A lone tyrosine, the only aromatic residue at the site, sits among arginines and glutamates on a largely helical face of the target, a bacterial GatB/YqeY domain-containing protein.

Target sequence: MSDSILDRVKQDLTDAMKAQDDVRRRALRSLRAALANKEIAKRRAGGDSSLEEQEELAVVQKQVKQRRDSIEQYEEADRDDLAQKEREEIEVLEDYLPDRLSEEELAERLDTIIDDVGATSMADMGPVMGRAMDELRGRVDGNRVREMVQDRLSD

Starting minibinder, 88 residues: SPPTPPERRAGWTPEARQIVVELRVGLREIEQLIQDIGDSRLAPSAIAIKERLEALVAAFPFSDEGARELLREHRRLMREFRRALAAQ

Here is the predicted structure of the unmutated complex.
């Protein structure tokens, strides 16, 4: 529970090597490297070397997004073999993200956030989006959140 | 913030689509090579080359002429990166 994602990744990578699971090894090595680079950058900025949970989740989400972008381009080039490899890596990485919210759950959370911020118009978009992404990162699509908040604040 | 990912466009040629594939495959190969060294041991010159390779993929142009230029630069940087790693 209090173990960091990096600690879990290190253990899971050892297991993937024993299982000779190439896809899992590649995904976890990439994630371990991305997390380590983020720690180095944080230390250079004068902060604590340890990543906060939300910082780790952001790294995982970026790794997933990069693979989704690749899948689109591979499919456009009729390279479904490469796209499939990326999908397999995404499955590995998604185990480190919290479960995705349903549309109904997201709507309820956004309504609560809007009420808590006291938001009434598009001028309040920034504070609402900041709070929403802080609370919901990794469980939602940021574009979808923006659309839903716009719909609520435009009326 | 980074530019919006390239949208599917009617003007993209099969050649440009294959070039994008080569660029992304190359980045994945670089990532695997880096993992054998460890992130803290990568020499500054190799880090700089990796960052330039990432920038090329992110800035992919929407013309065949631009795509071919990026492919040539990408291939040059891939060779430089491999040489830089071998010298470590």
């Amino acid at each position: 529970m209090s173990d960091s994602i990096l600690d879990r990744v290190k253990q899971d990578l050892t297991d993937a090597m024993k299982a000779q699971d190439d896809v899992r090894r590649r995904a976890l090595r990439s994630l371990r490297a991305a997390l380590a680079n983020k720690e180095i950058a944080k230390r250079r900025a004068g902060g604590d070397s340890s990543l906060e949970e939300q910082e780790e989740l952001a790294v995982v989400q970026k790794q997933v997004k990069q693979r989704r972008d690749s899948i689109e381009q591979y499919e456009e080039a009729d390279r479904d073999d490469l796209a499939q490899k990326e999908r397999e890596e995404i499955e590995v990485l998604e185990d480190y993200l919290p479960d995705r919210l349903s549309e109904e759950e997201l709507a309820e959370r956004l309504d609560t956030i809007i009420d808590d911020v006291g938001a009434t118009s598009m001028a309040d978009m920034g504070p609402v989006m900041g709070r929403a992404m802080d609370e919901l990162r990794g469980r939602v699509d940021g574009n979808r959140v923006r659309e839903m908040v716009q719909d609520r604040l435009s009326d | 913030s980074p530019p919006t990912p390239p949208e599917r466009r009617a003007g993209w040629t099969p050649e440009a689509r294959q070039i994008v594939v080569e660029l992304r495959v190359g980045l994945r190969e670089i990532e695997q090579l880096i993992q054998d060294i460890g992130d803290s041991r990568l020499a500054p010159s190799a880090i700089a080359i990796k960052e330039r390779l990432e920038a090329l993929v992110a800035a992919f142009p929407f013309s065949d002429e631009g795509a071919r230029e990026l492919l040539r630069e990408h291939r040059r940087l891939m060779r430089e990166f491999r040489r830089a790693l071998a010298a470590q």

All structures and outcomes here are computed rather than measured, so real binding may differ.

## Position 44

What happens with aspartate in place of Pro44, in the binder's third helix? Predicted affinity is higher, and the substitution is kept. Neither residue holds a lasting contact with the target here, so the effect may be indirect, perhaps through the helix backbone. Binder Gln32 and Gln35 gain hydrogen bonds to target Arg29 and Arg32, while bonds to target Gln73 and Ala77 disappear.

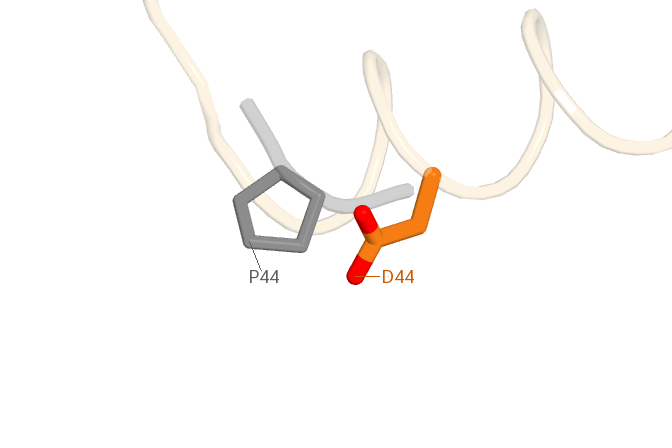
Aspartate (orange) in place of Pro44 (gray), with the old binder laid onto the new pose and no target residue (blue in other close-ups) near enough to draw. These views use one predicted model apiece and draw its polar contacts as dashes; the text follows the consensus of the predictions, so the two can differ.

## Position 43

Is there room next door for threonine in place of Ala43? This mutant is strongly disfavored by the calculation, so alanine stays. Neither side chain engages the target, yet the binder shifts and loses its hydrogen bonds to target Arg29 and Arg32. Branched threonine may fit the helix poorly.

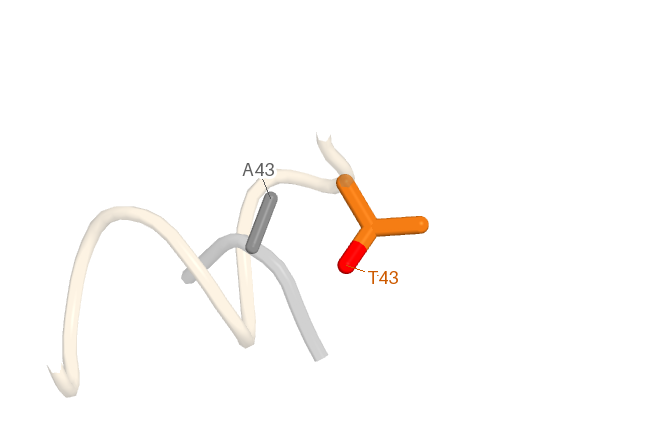
Threonine in place of Ala43, with the old binder laid onto the new pose and no target residue near enough to draw.

## Positions 6 and 50

How does the binder fare with arginine in place of Pro6 and aspartate in place of Lys50? The pair is predicted to improve binding and is carried forward. In the first helix, Arg6 forms a salt bridge with target Glu76 where proline offers no contact, while Asp50, in the third, only grazes target Gln66. The bridge is a plausible cause, but neither substitution is tested alone.

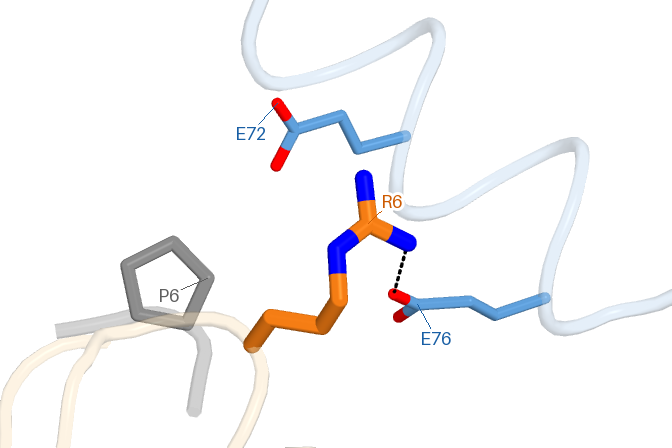
Arginine in place of Pro6, with target Glu72 and Glu76.

## Position 28

Does lysine in place of Arg28, in the second helix, make a difference? Predicted affinity is about the same, and arginine stays. Lysine preserves the salt bridges to target Glu86 and Glu89, suggesting that either positive side chain can serve.

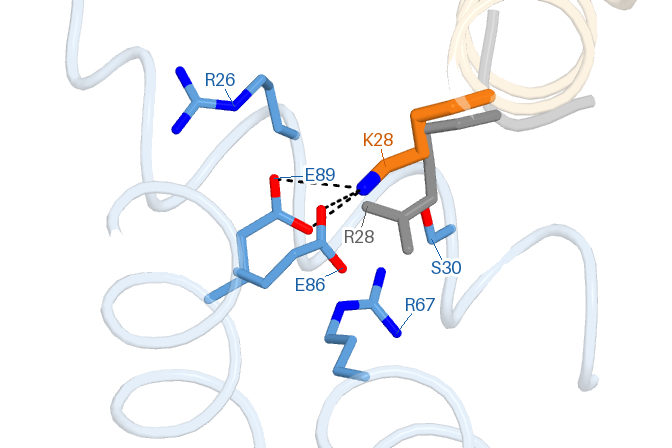
Lysine in place of Arg28, with target Arg26, Ser30, Arg67, Glu86 and Glu89.

## Positions 33 and 35

What about asparagine in place of Leu33 and tryptophan in place of Gln35, further along that helix? Together they are expected to help, and both join the best design so far. Binder position 35 trades a hydrogen bond to target Arg32 for packing against Arg32, Ala33 and Ala36, where the small alanines probably leave room for a broad ring. Binder position 33 brushes target Arg29 before and after, and its share of the gain is unknown.

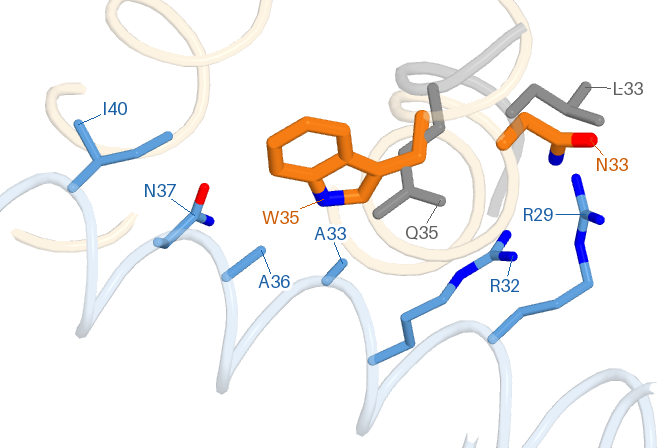
Tryptophan in place of Gln35 and asparagine in place of Leu33, with target Arg29, Arg32, Ala33 and Ala36.

## Positions 17 and 33

What follows from tyrosine in place of Arg17 and glutamine in place of Asn33? Predicted affinity is far lower than for the best design so far. Neutral tyrosine cannot keep arginine's salt bridge to target Glu76, and glutamine loses the faint contact with target Arg29. The binder shifts, and its Val21 leaves target Tyr74. The lost bridge is the likelier cause, though the pair cannot be separated.

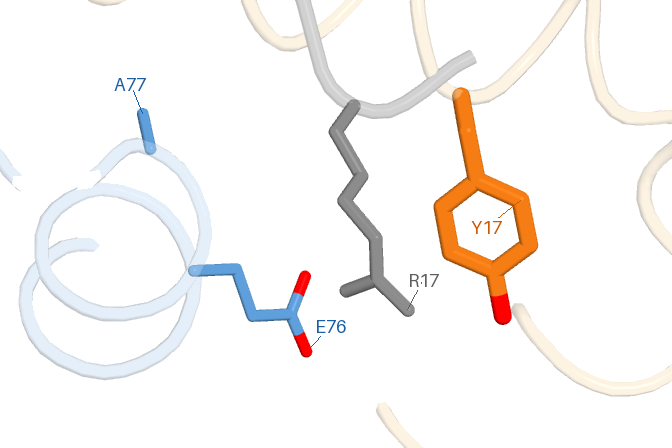
Tyrosine in place of Arg17, with target Glu76 and Ala77.

## Position 36

Does a longer acid matter, with glutamate in place of Asp36? The calculation has no real preference, and aspartate remains. Glutamate keeps the salt bridge to target Arg29 and adds one to Arg32, but binder Ile47 loses contact with target Asn37, perhaps offsetting the gain.

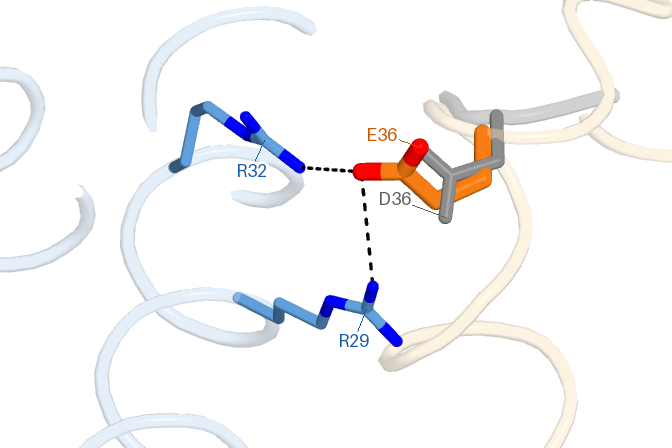
Glutamate in place of Asp36, with target Arg29 and Arg32.

## Positions 21 and 50

How do tryptophan in place of Val21 and leucine in place of Asp50 perform? They are predicted to impair binding severely and are dropped. In the best design so far, Val21 rests against target Tyr74 and Asp50 skims target Gln66. The mutant cannot be placed reliably on the target, so crowding by tryptophan is only a reasonable guess.

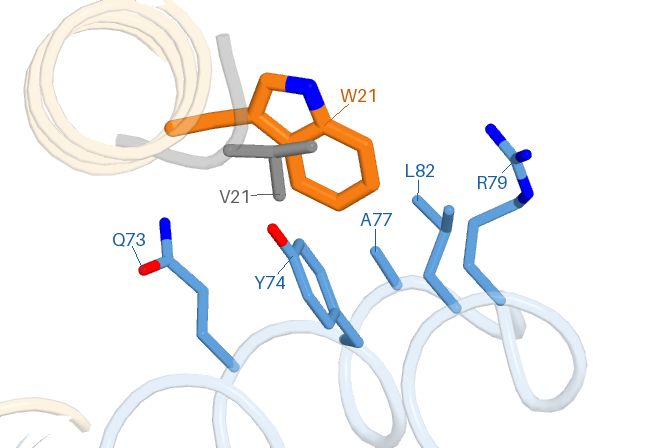
Tryptophan in place of Val21, with target Gln73, Tyr74, Ala77, Arg79 and Leu82.

## Positions 21 and 44

And glutamate in place of Val21, with threonine in place of Asp44? The calculation heavily disfavors this mutant and yields no trustworthy arrangement of the complex. A charge may be unwelcome where valine meets the ring of target Tyr74. However, in the best design so far binder Asp44 forms a salt bridge with target Arg44, which threonine cannot make, so either substitution could be responsible.

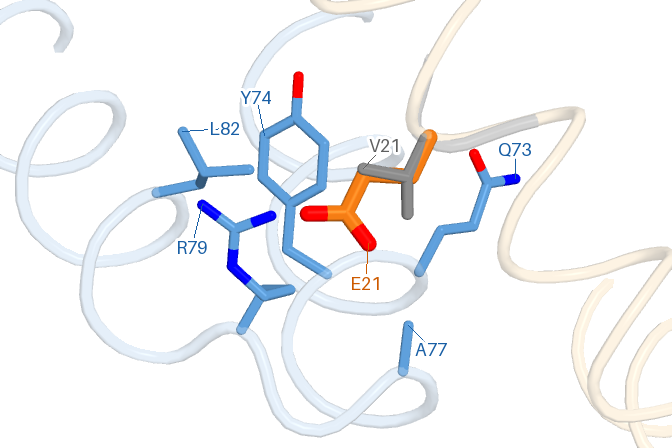
Glutamate in place of Val21, laid onto the earlier pose, with target Gln73, Tyr74, Ala77, Arg79 and Leu82.

## Positions 25 and 41

What is the effect of alanine in place of Val25 and glutamate in place of Arg41? Predicted binding hardly changes, and neither is kept. Valine's packing against target Tyr74 and Leu82 gives way to a backbone hydrogen bond with Tyr74, which may compensate. Binder position 41 makes no persistent target contact with either charge.

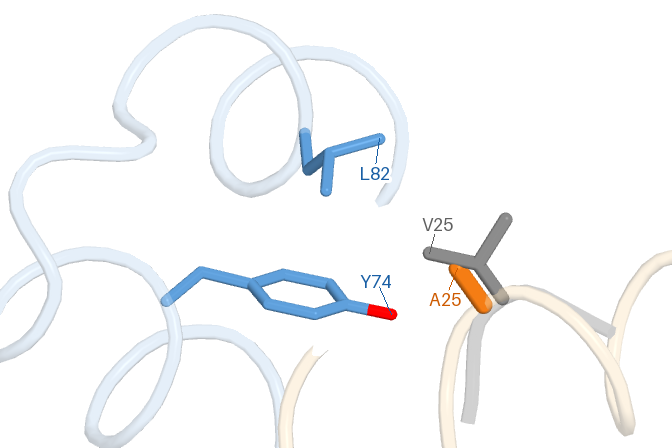
Alanine in place of Val25, with target Tyr74 and Leu82.

## Positions 28 and 32

Do aromatic rings suit the second helix, with phenylalanine in place of Arg28 and tyrosine in place of Gln32? They are expected to hurt badly and are set aside. The mutant's position on the target is too uncertain to read contacts from. Phenylalanine cannot reproduce the salt bridges to target Glu86 and Glu89, and tyrosine may disrupt glutamine's hydrogen bonds to target Arg26, Ser30 and Glu89.

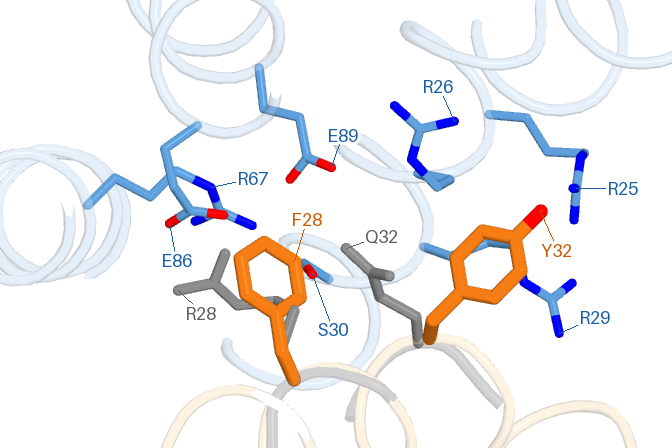
Phenylalanine in place of Arg28 and tyrosine in place of Gln32, laid onto the earlier pose, with target Arg26, Ser30, Arg67, Glu86 and Glu89.

## Positions 28 and 34

What if lysine in place of Arg28 comes with valine in place of Ile34? Predicted affinity stays about level, and the pair is not adopted. Lysine again bridges to target Glu86 and Glu89, while the shorter valine gives up only a marginal contact with target Ala33.

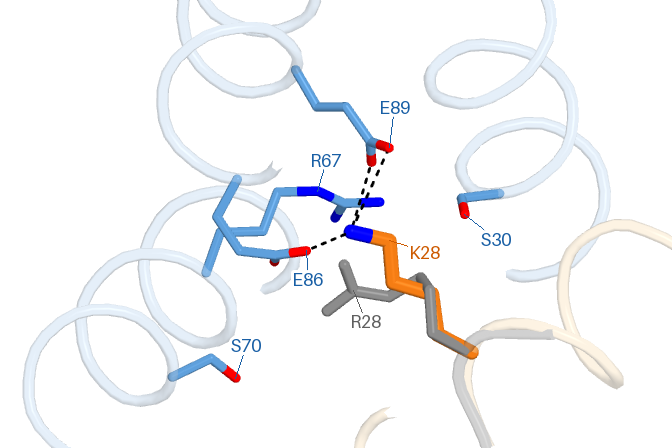
Lysine in place of Arg28, with target Ser30, Arg67, Ser70, Glu86 and Glu89.

## Positions 9 and 31

Where do asparagine in place of Arg9 and tryptophan in place of Glu31 lead? Little change in binding is expected, and the best design so far stands. Asparagine forfeits salt bridges to target Glu72 and Glu76, while tryptophan exchanges hydrogen bonds to target Ser30 and Gln63 for packing against Ala33. New packing, including binder Val20 against target Gln73, may balance the polar losses.

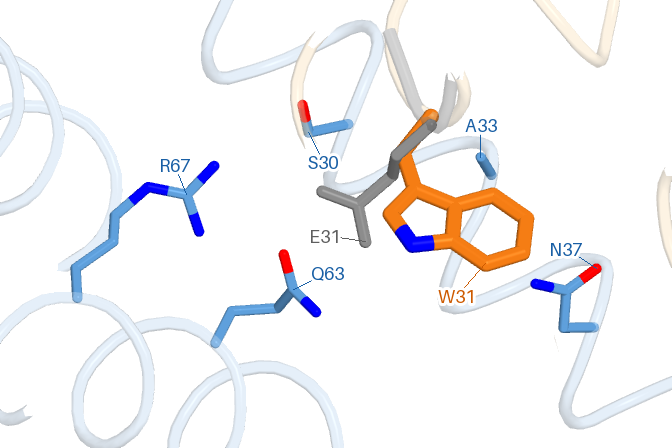
Tryptophan in place of Glu31, with target Ser30, Ala33, Asn37, Gln63 and Arg67.

## Positions 9 and 24

How about glutamate in place of Arg9 and methionine in place of Arg24? This pair is predicted to diminish binding and is not retained. Methionine still lies against target Ser70 and Tyr74 but lacks arginine's hydrogen bond to Gln73. Binder Glu9 bonds to that glutamine, yet the salt bridges from binder positions 6, 9 and 44 vanish. Repulsion from target Glu72 and Glu76 may contribute, although neither substitution is isolated.

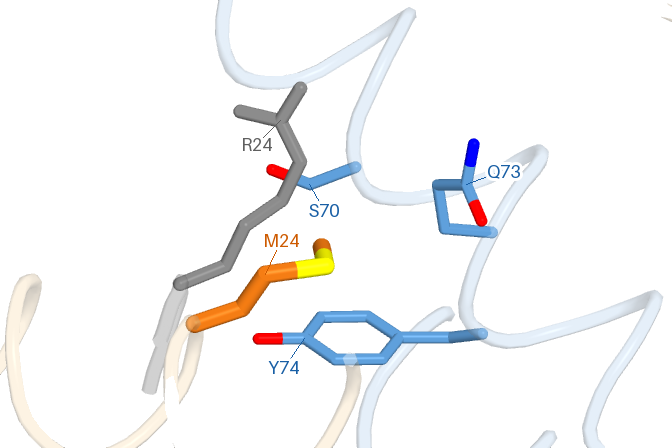
Methionine in place of Arg24, with target Ser70, Gln73 and Tyr74.

## Positions 32 and 50

What comes of glutamate in place of Gln32 and lysine in place of Asp50? Predicted affinity barely moves, and neither is taken up. Binder Glu32 loses hydrogen bonds and sits near the like charge of target Glu89, while binder Lys50 gains a hydrogen bond to target Gln66. The effects may cancel, or both may be small.

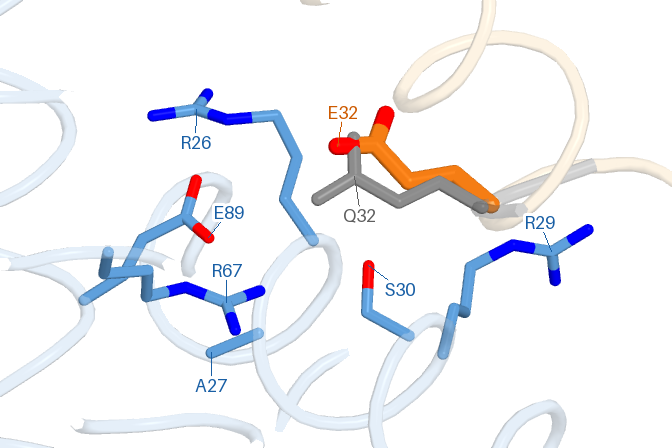
Glutamate in place of Gln32, with target Arg26, Arg29, Ser30 and Glu89.

## What the target wants

The best design overall carries Arg6, Asn33, Trp35, Asp44 and Asp50. Its interface is modelled with confidence, and its predicted affinity is far higher than that of the start.

Final sequence: SPPTPRERRAGWTPEARQIVVELRVGLREIEQNIWDIGDSRLADSAIAIDERLEALVAAFPFSDEGARELLREHRRLMREFRRALAAQ

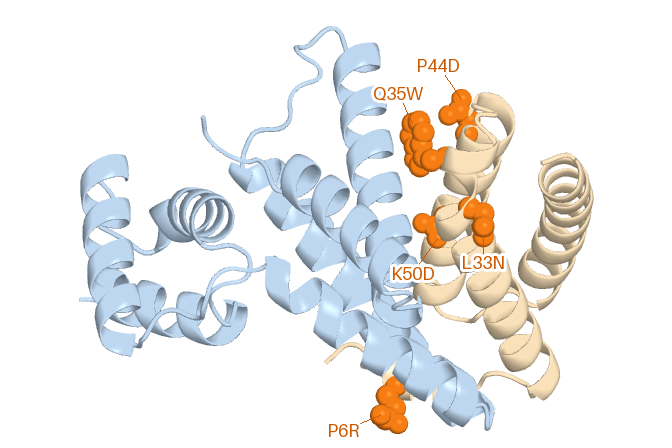
The final complex, with the target pale blue, the binder pale orange and side chains that differ from the start as orange spheres.

The predictions favor a binder whose second helix carries most of the interface and matches the target's charges patch by patch. Binder arginines at 6, 9 and 17 face target Glu76, though Arg9 appears replaceable in one pairing. Arginine or lysine at 28 meets target Glu86 and Glu89, and acids at 36 and 44 meet target Arg29 and Arg44.

Between these charges, the favored design sets compact Val21 and Val25 against target Tyr74, with alanine tolerated at 25. Binder Arg24 and Gln32 supply hydrogen bonds, and Trp35 covers the surface at target Ala33 and Ala36.

The calculation disfavors threonine at binder position 43, even without direct contact. On the less certain evidence of paired substitutions, it also argues against a bulky or acidic residue at 21, aromatic rings at 17, 28 and 32, and an acid at 9 combined with methionine at 24.